An arginine on one of the target's helices sits where the binder's strands and a loop converge, offering both a charged tip for polar partners and a long stem for nonpolar ones. It belongs to UPF0200 protein HA367_03895 from Euryarchaeota, and the binder is a 63-residue miniprotein.

Target sequence, possibly a single domain: MIAVVGMPGSGKSEFVNIALSFGYRFISMGDIVREETVKRGYPLEESGKVAQMLRDKEGLDIIAILTLERISETQDGKFLIEGIRGIKEIERFRKEIDFFLVGIHTSPRIRFERLKNRGRVDDPKNFEDFYKRDLRELSWGLGEAFALSDVIIDNNGTFQDFRANIDKVAKKYEL

Starting binder: MIDARTEKEFIKDGKNYGLLRVKDDDLDNLYYILYIYDDDGNVTYYLKLNKEEKDKVMRKLLQ

Co-folded model of the target and the binder:
Amino acid sequence: MIAVVGMPGSGKSEFVNIALSFGYRFISMGDIVREETVKRGYPLEESGKVAQMLRDKEGLDIIAILTLERISETQDGKFLIEGIRGIKEIERFRKEIDFFLVGIHTSPRIRFERLKNRGRVDDPKNFEDFYKRDLRELSWGLGEAFALSDVIIDNNGTFQDFRANIDKVAKKYEL
Amino acid sequence: MIDARTEKEFIKDGKNYGLLRVKDDDLDNLYYILYIYDDDGNVTYYLKLNKEEKDKVMRKLLQ
Repeated sequence: MIAVVGMPGSGKSEFVNIALSFGYRFISMGDIVREETVKRGYPLEESGKVAQMLRDKEGLDIIAILTLERISETQDGKFLIEGIRGIKEIERFRKEIDFFLVGIHTSPRIRFERLKNRGRVDDPKNFEDFYKRDLRELSWGLGEAFALSDVIIDNNGTFQDFRANIDKVAKKYEL
Repeated sequence: MIDARTEKEFIKDGKNYGLLRVKDDDLDNLYYILYIYDDDGNVTYYLKLNKEEKDKVMRKLLQ
């Protein structure tokens, strides 16, 4: 099993697409939360509140436990897990499965330029809003989760550079 | 009992979309939720759809 972690704009979706081409099945922890939200009769926009309620009641690793249950429904499969937000989730995964954590690094300057040039409605318009988003992700523990990566892949260059770095890591670690 | 499963995720025109298939056994009711979420995973918009509406909307979005 592998998982991916990275700050917004680091290229996680590009990594996911490449991993799917290697035969991995995708699991989003965000999807697990949204499913739980609906199962419990809450409006879908309250998924963040439901995630917090679950963590408060059942522990900081509850979303990881639910993800592992989803994985267990498939007898033979390699999974790529996305959406890790904390150390307790990583600890649960490492306890229960053969787990390899990939960190995607892109500098804040390049991430800001990528998001600004993309120009989606919810993308930051200026550096201050970008920085506020980064601080929010860090306050949830993303930096700590990133620090626990088994390997870090640079994405500060071209897509071709990034793809080459991914291929090298996949070969070295037999991913 | 309500069951919900993510049937599809995709990006279109810079927006993150998801599609949930929802089954409510107590009401013998099947419906779908098409939603949009931001990079933090927060749902910013959603629509509840029956099967016919879902098929029409998905055909338009994925063409």

All structures and binding effects here are computed predictions, and none is an experimental finding.

That arginine is target R34. Nearby, the binder's first strand runs along target D31, E35, V38 and K39, while its loops reach toward target R120, D122, R133 and R136. Every mutation is made in the binder, and each candidate is compared with the current lead, initially the starting design.

Against the current lead, the Y35->F candidate ties on predicted affinity. In the third strand, binder Y35 hydrogen-bonds to target R34 and rests against R34 and L44. Phenylalanine gives up the bond but keeps the packing, suggesting that the hydroxyl adds little. The lead keeps tyrosine.

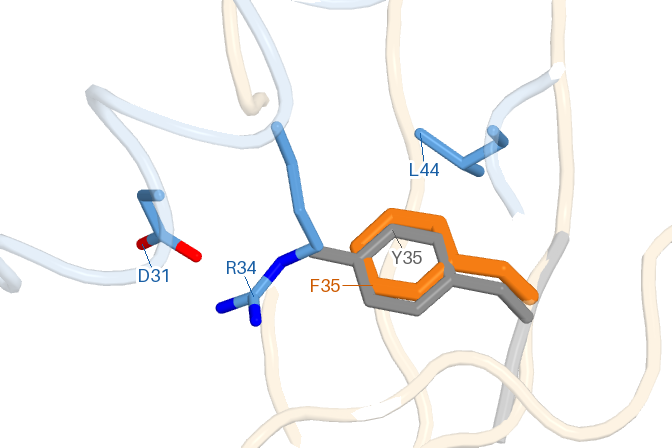
Y35->F beside target D31, R34 and L44, with the old side chain in gray, the new one in orange and target residues in blue. In every panel, a dashed line is a polar contact in that particular model; a bond that most other predictions lack is treated as absent in the text.

When E9->N is introduced into the current lead, predicted binding improves. Binder E9, in the first strand, forms a salt bridge with target R34 but also presses its negative charge close to target D31. Neutral asparagine loses the bridge and hydrogen-bonds to D31 instead. Turning a repulsive neighbor into a partner apparently outweighs the lost ion pair, and this candidate becomes the lead.

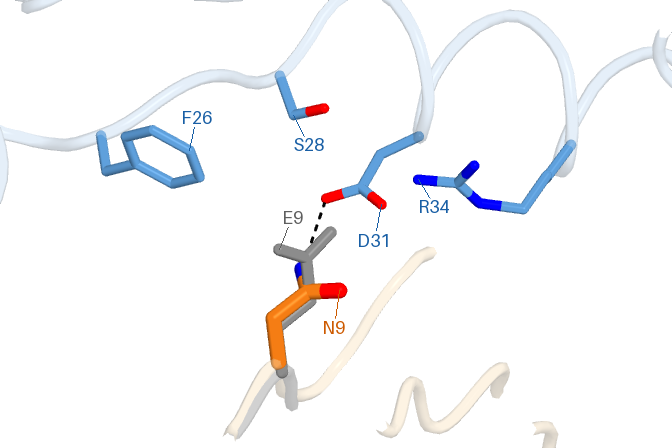
E9->N with target D31 and R34.

One would expect the D39->E candidate to bind about as tightly as the current lead. Binder loop residue D39 pairs with target R118, R120 and R133, though it lies near the like charge of D123. The longer glutamate keeps only the R118 bridge, leaves D123, touches target P8 and hydrogen-bonds to the backbone of target G9. The exchanges seem to cancel, and D39 stays.

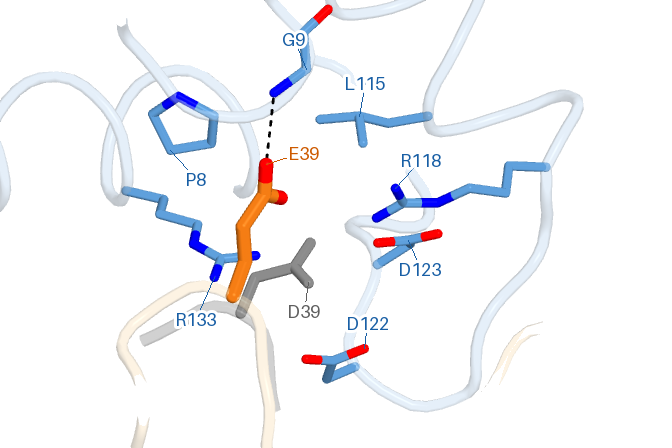
D39->E among target P8, G9, R118, D123 and R133.

The candidate combining A4->F, D38->Y and D39->N loses heavily on predicted affinity. In the first strand, F4 touches target V38 and K39 where alanine touched E35 and V38. At the end of the third strand, Y38 replaces a repulsion from target D122 with packing, while N39 trades its salt bridges for hydrogen bonds to target D122 and D123. Binder I2 loses target K39, and binder G14 loses its backbone bond to target R120. The blame cannot be assigned to one mutation, and all are discarded.

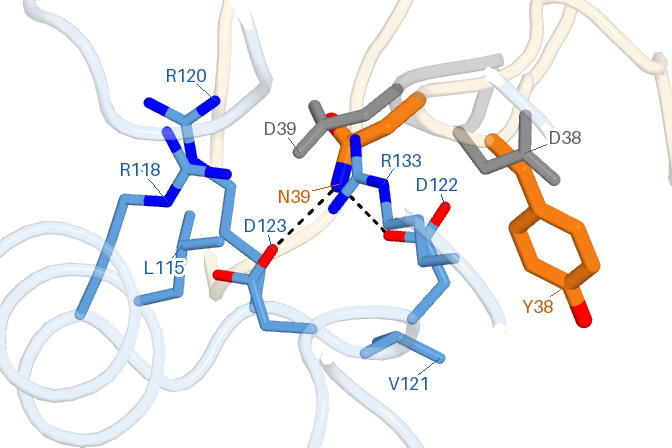
D38->Y and D39->N near target R118, R120, D122, D123 and R133.

With A4->G, D38->Y and D40->S introduced together, modelled binding weakens. Glycine gives up alanine's contact with target V38 and only grazes E35, and Y38 again leans on target D122. Loop residue S40 keeps a backbone bond to target R85 and escapes the repulsion from E137, but loses aspartate's salt bridges to R133 and R136 and its contact with W140. Either shortened side chain could be costly, and the lead is unchanged.

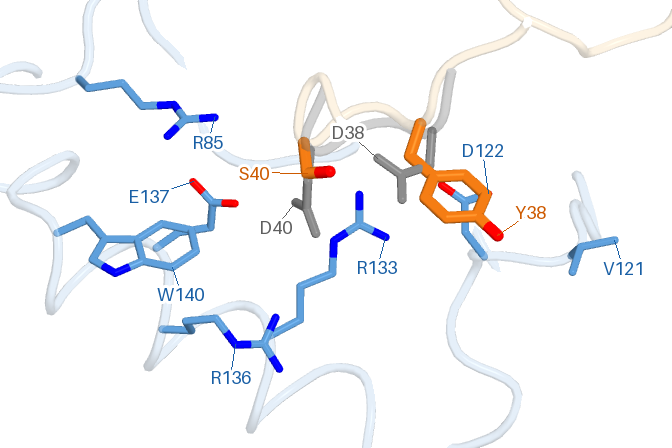
D38->Y and D40->S with target R85, D122, R133, R136 and W140.

The A4->Y candidate is expected to bind more weakly than the current lead. Tyrosine reaches target V38 and K39 but leaves E35, while binder I2, L20 and V22 lose their contacts with target K39, L44 and V38, respectively. This single mutation suggests that a large ring disturbs the fit of the surrounding sheet. Alanine stays.

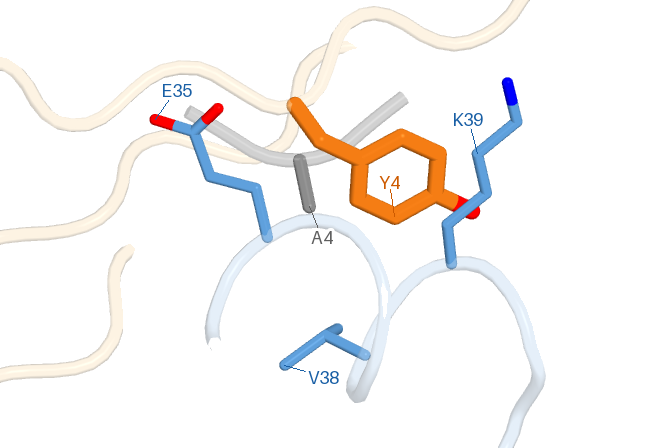
A4->Y against target E35, V38 and K39.

Set against the current lead, T6->V comes out level on predicted affinity. In the first strand, binder T6 touches target D31 and hydrogen-bonds to E35 through both backbone and side chain. Valine, similar in shape, keeps the backbone bond and rests against both residues, so the hydroxyl appears dispensable. The mutation is not carried forward.

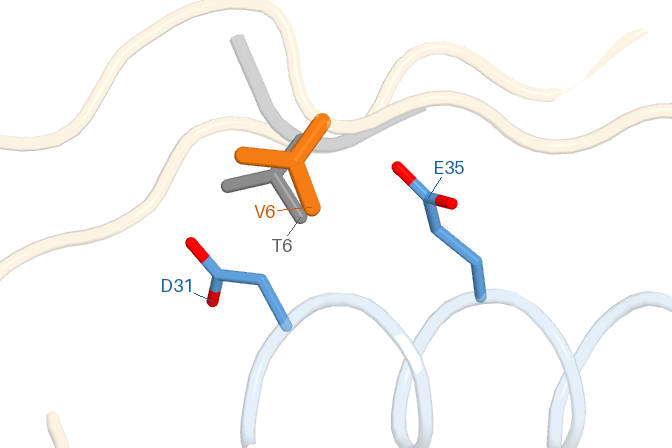
T6->V beside target D31 and E35.

When G14->A enters the current lead, predicted binding is greatly weakened. Binder G14 lies in a loop and hydrogen-bonds to target R120 through its backbone. The alanine candidate cannot be placed reliably on the target, so its contacts are unknown. Glycine may permit a backbone shape or a close approach that a methyl group prevents, and it is retained.

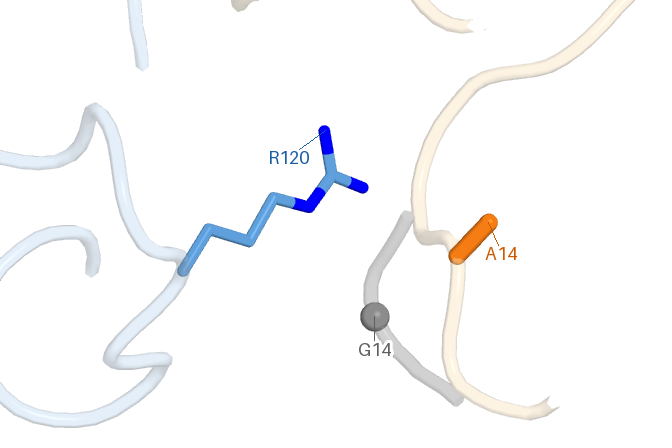
G14->A near target R120, with the candidate laid onto the earlier design's pose.

One would expect N16->D to leave affinity about where it is. Binder N16, in the second strand, only brushes target R120, whereas aspartate forms a salt bridge with it. An ion pair can gain little when both charges are already well served by water, which may be the case here. The lead keeps N16.

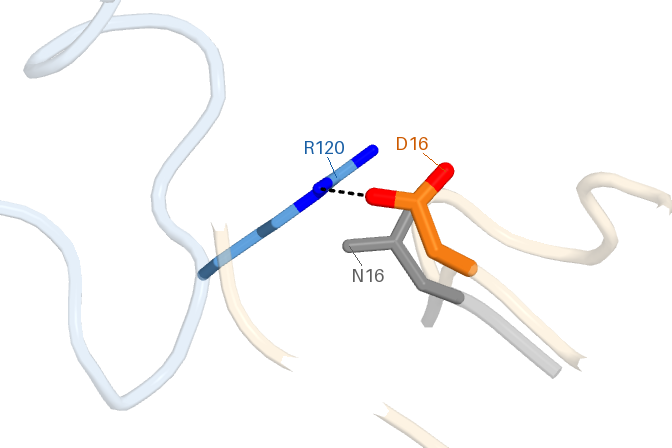
N16->D next to target R120.

Against the current lead, the V22->I candidate loses on predicted affinity. Both valine and isoleucine touch target V38 from the second strand, so the contacts do not explain the loss. The extra carbon may crowd an already filled space, and valine remains.

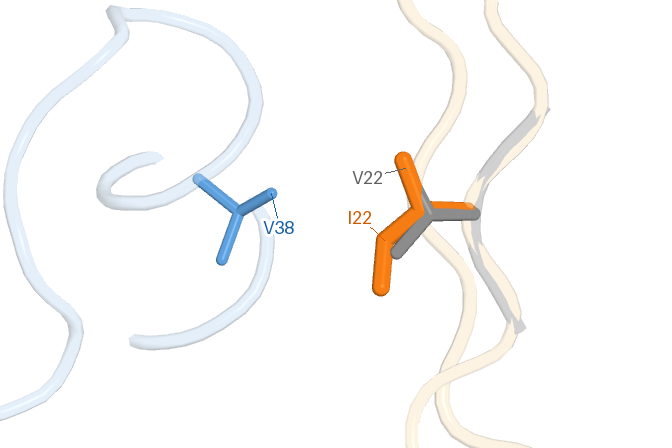
V22->I facing target V38.

Introducing R5->D weakens computed binding. From the first strand, binder R5 forms a salt bridge with target E73 and lies along R70, despite their shared charge. The short aspartate loses both contacts and puts a negative charge near target E35. Lost reach and new repulsion probably both contribute, and R5 is kept.

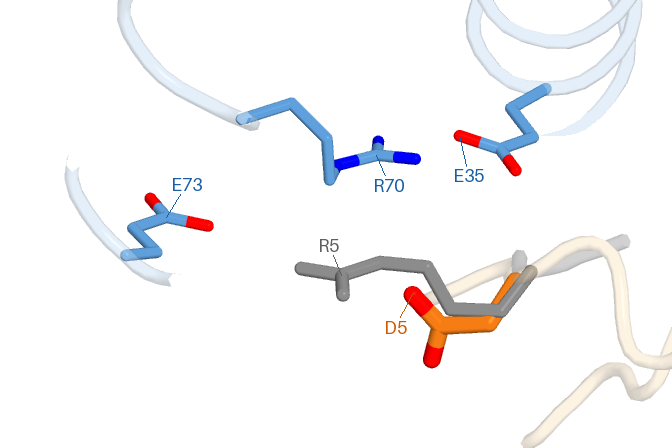
R5->D with target E35, R70 and E73.

A candidate carrying A4->I, N9->D and D40->S is expected to bind far more weakly than the current lead. I4 adds contact with target K39, but binder I2 loses that residue and binder V22 loses target V38. D9 replaces the hydrogen bond to target D31 with charge repulsion. S40 touches target W140 and hydrogen-bonds to E137, but forfeits the bridges to R133 and R136. Each is a plausible liability, and none is adopted.

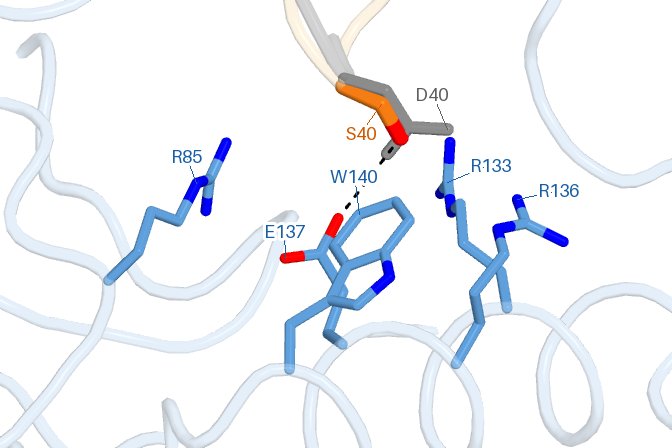
D40->S among target R133, R136, E137 and W140.

The candidate with Y37->M, D39->Q and Y45->E wins on predicted affinity. In the third strand, flexible M37 settles against target R34, which tyrosine hardly reached. Q39 gives up aspartate's salt bridges and its repulsion from target D123, instead touching and hydrogen-bonding to D122 and R133. A neutral amide may suit these mixed charges. Binder position 45, in the fourth strand, has no lasting target contact before or after. Elsewhere, binder I11 gains contact with target R120, while binder G14 loses its bond to R120 and binder D40 its bridge to target R133. The credit belongs to the set, which passes into the new lead.

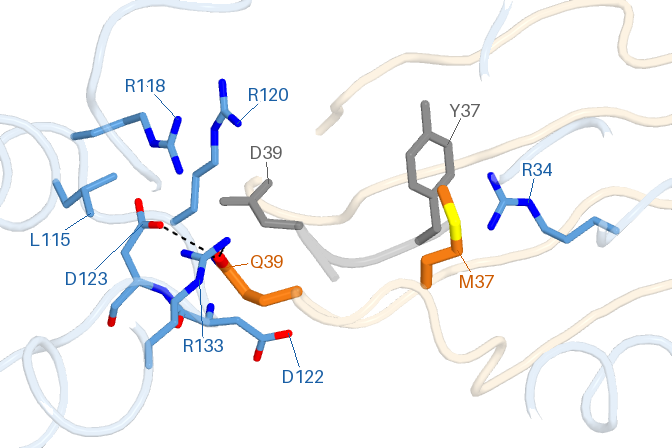
Y37->M and D39->Q with target R34, D122, D123 and R133.

When I11->D is introduced, predicted binding is essentially unchanged. Binder I11 rests against target R120 from the first strand, and aspartate exchanges that packing for a salt bridge. As at binder position 16, pairing a charge with R120 brings no evident advantage, so I11 stays.

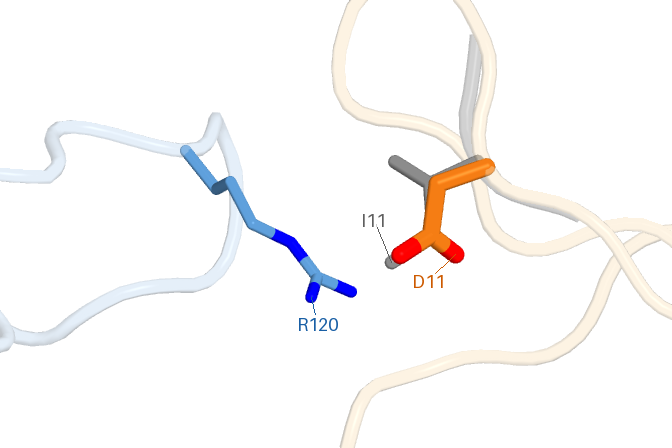
I11->D beside target R120.

One would expect V43->W to bind much more weakly than the current lead. At this loop position, both valine and tryptophan touch target L44 and E45, but with tryptophan, binder L20 shifts from target L44 to V38. The bulky ring may wedge the sheet out of position. The lead keeps valine.

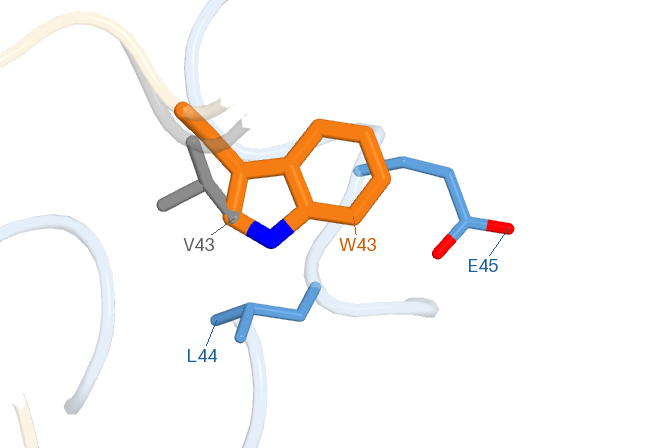
V43->W at target L44 and E45, with the old binder laid onto the new pose.

Against the current lead, the candidate with I2->K, D3->E and V22->L falls behind on predicted affinity. In the first strand, K2 scarcely meets target K39, a like charge that isoleucine lay against, and E3 loses aspartate's faint contact with it. L22 still touches target V38, but binder A4 no longer does. Poorer packing along this helix is a likely cause, though no mutation is isolated, and all are dropped.

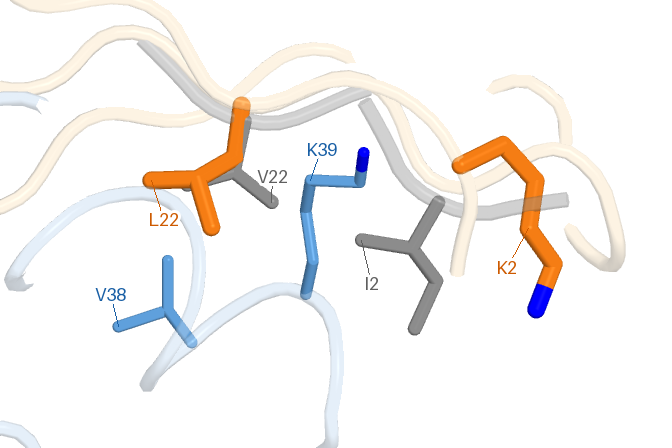
I2->K and V22->L near target V38 and K39.

When Y46->S is introduced into the current lead, predicted binding improves. In the fourth strand, binder Y46 leans on target E45 and hydrogen-bonds to it. Serine bonds to E45 through both its side chain and its backbone, and binder V43 regains contact with target R34. The smaller residue probably lets the strand sit closer, and it is carried forward.

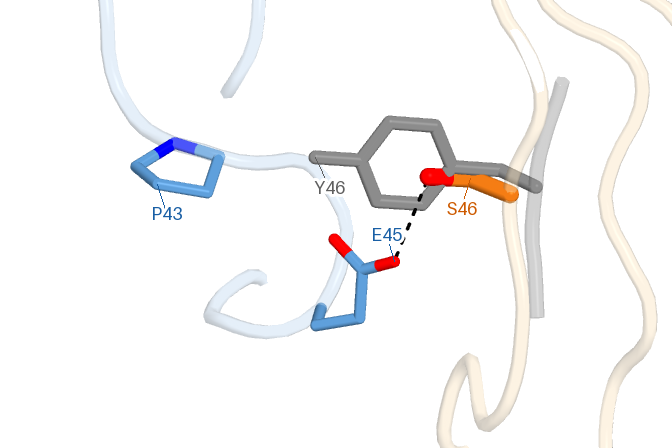
Y46->S with target P43 and E45.

That candidate is the best design overall. It carries E9->N, Y37->M, D39->Q, Y45->E and Y46->S, has a confidently modelled interface, and is predicted to bind far better than the start.

Final binder: MIDARTEKNFIKDGKNYGLLRVKDDDLDNLYYILYIMDQDGNVTESLKLNKEEKDKVMRKLLQ

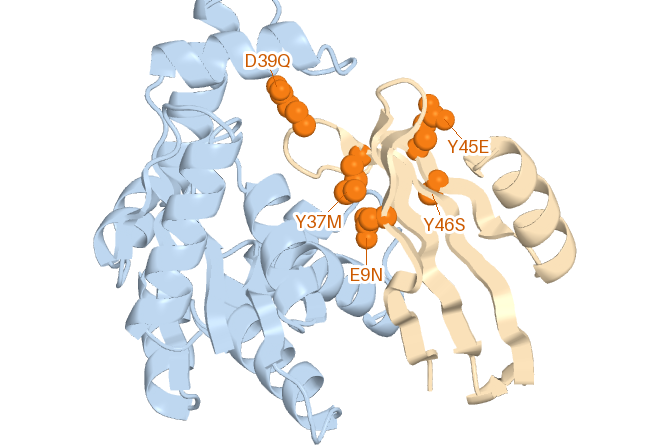
The final complex, with the target in pale blue, the binder in pale orange and side chains that differ from the start as orange spheres.

For this target, the predictions favor compact nonpolar side chains around target V38 and L44, namely binder A4, V22 and V43, with I2 and L20 alongside. They favor packing against target R34, supplied by an aromatic ring at binder position 35 and by M37. Near the target's acidic residues they favor neutral hydrogen-bonding groups: N9 for target D31 and S46 for target E45. Q39, between target D122 and R133, fits this pattern, although it and M37 are supported only as part of a set. The predictions also favor keeping binder G14, R5 opposite target E73 and, less certainly, D40 opposite target R136. New salt bridges to target R120 offer no predicted gain. The features to avoid are extra bulk at binder positions 4, 22 and 43, even a methyl group at 14, and negative charge at 5 or 9.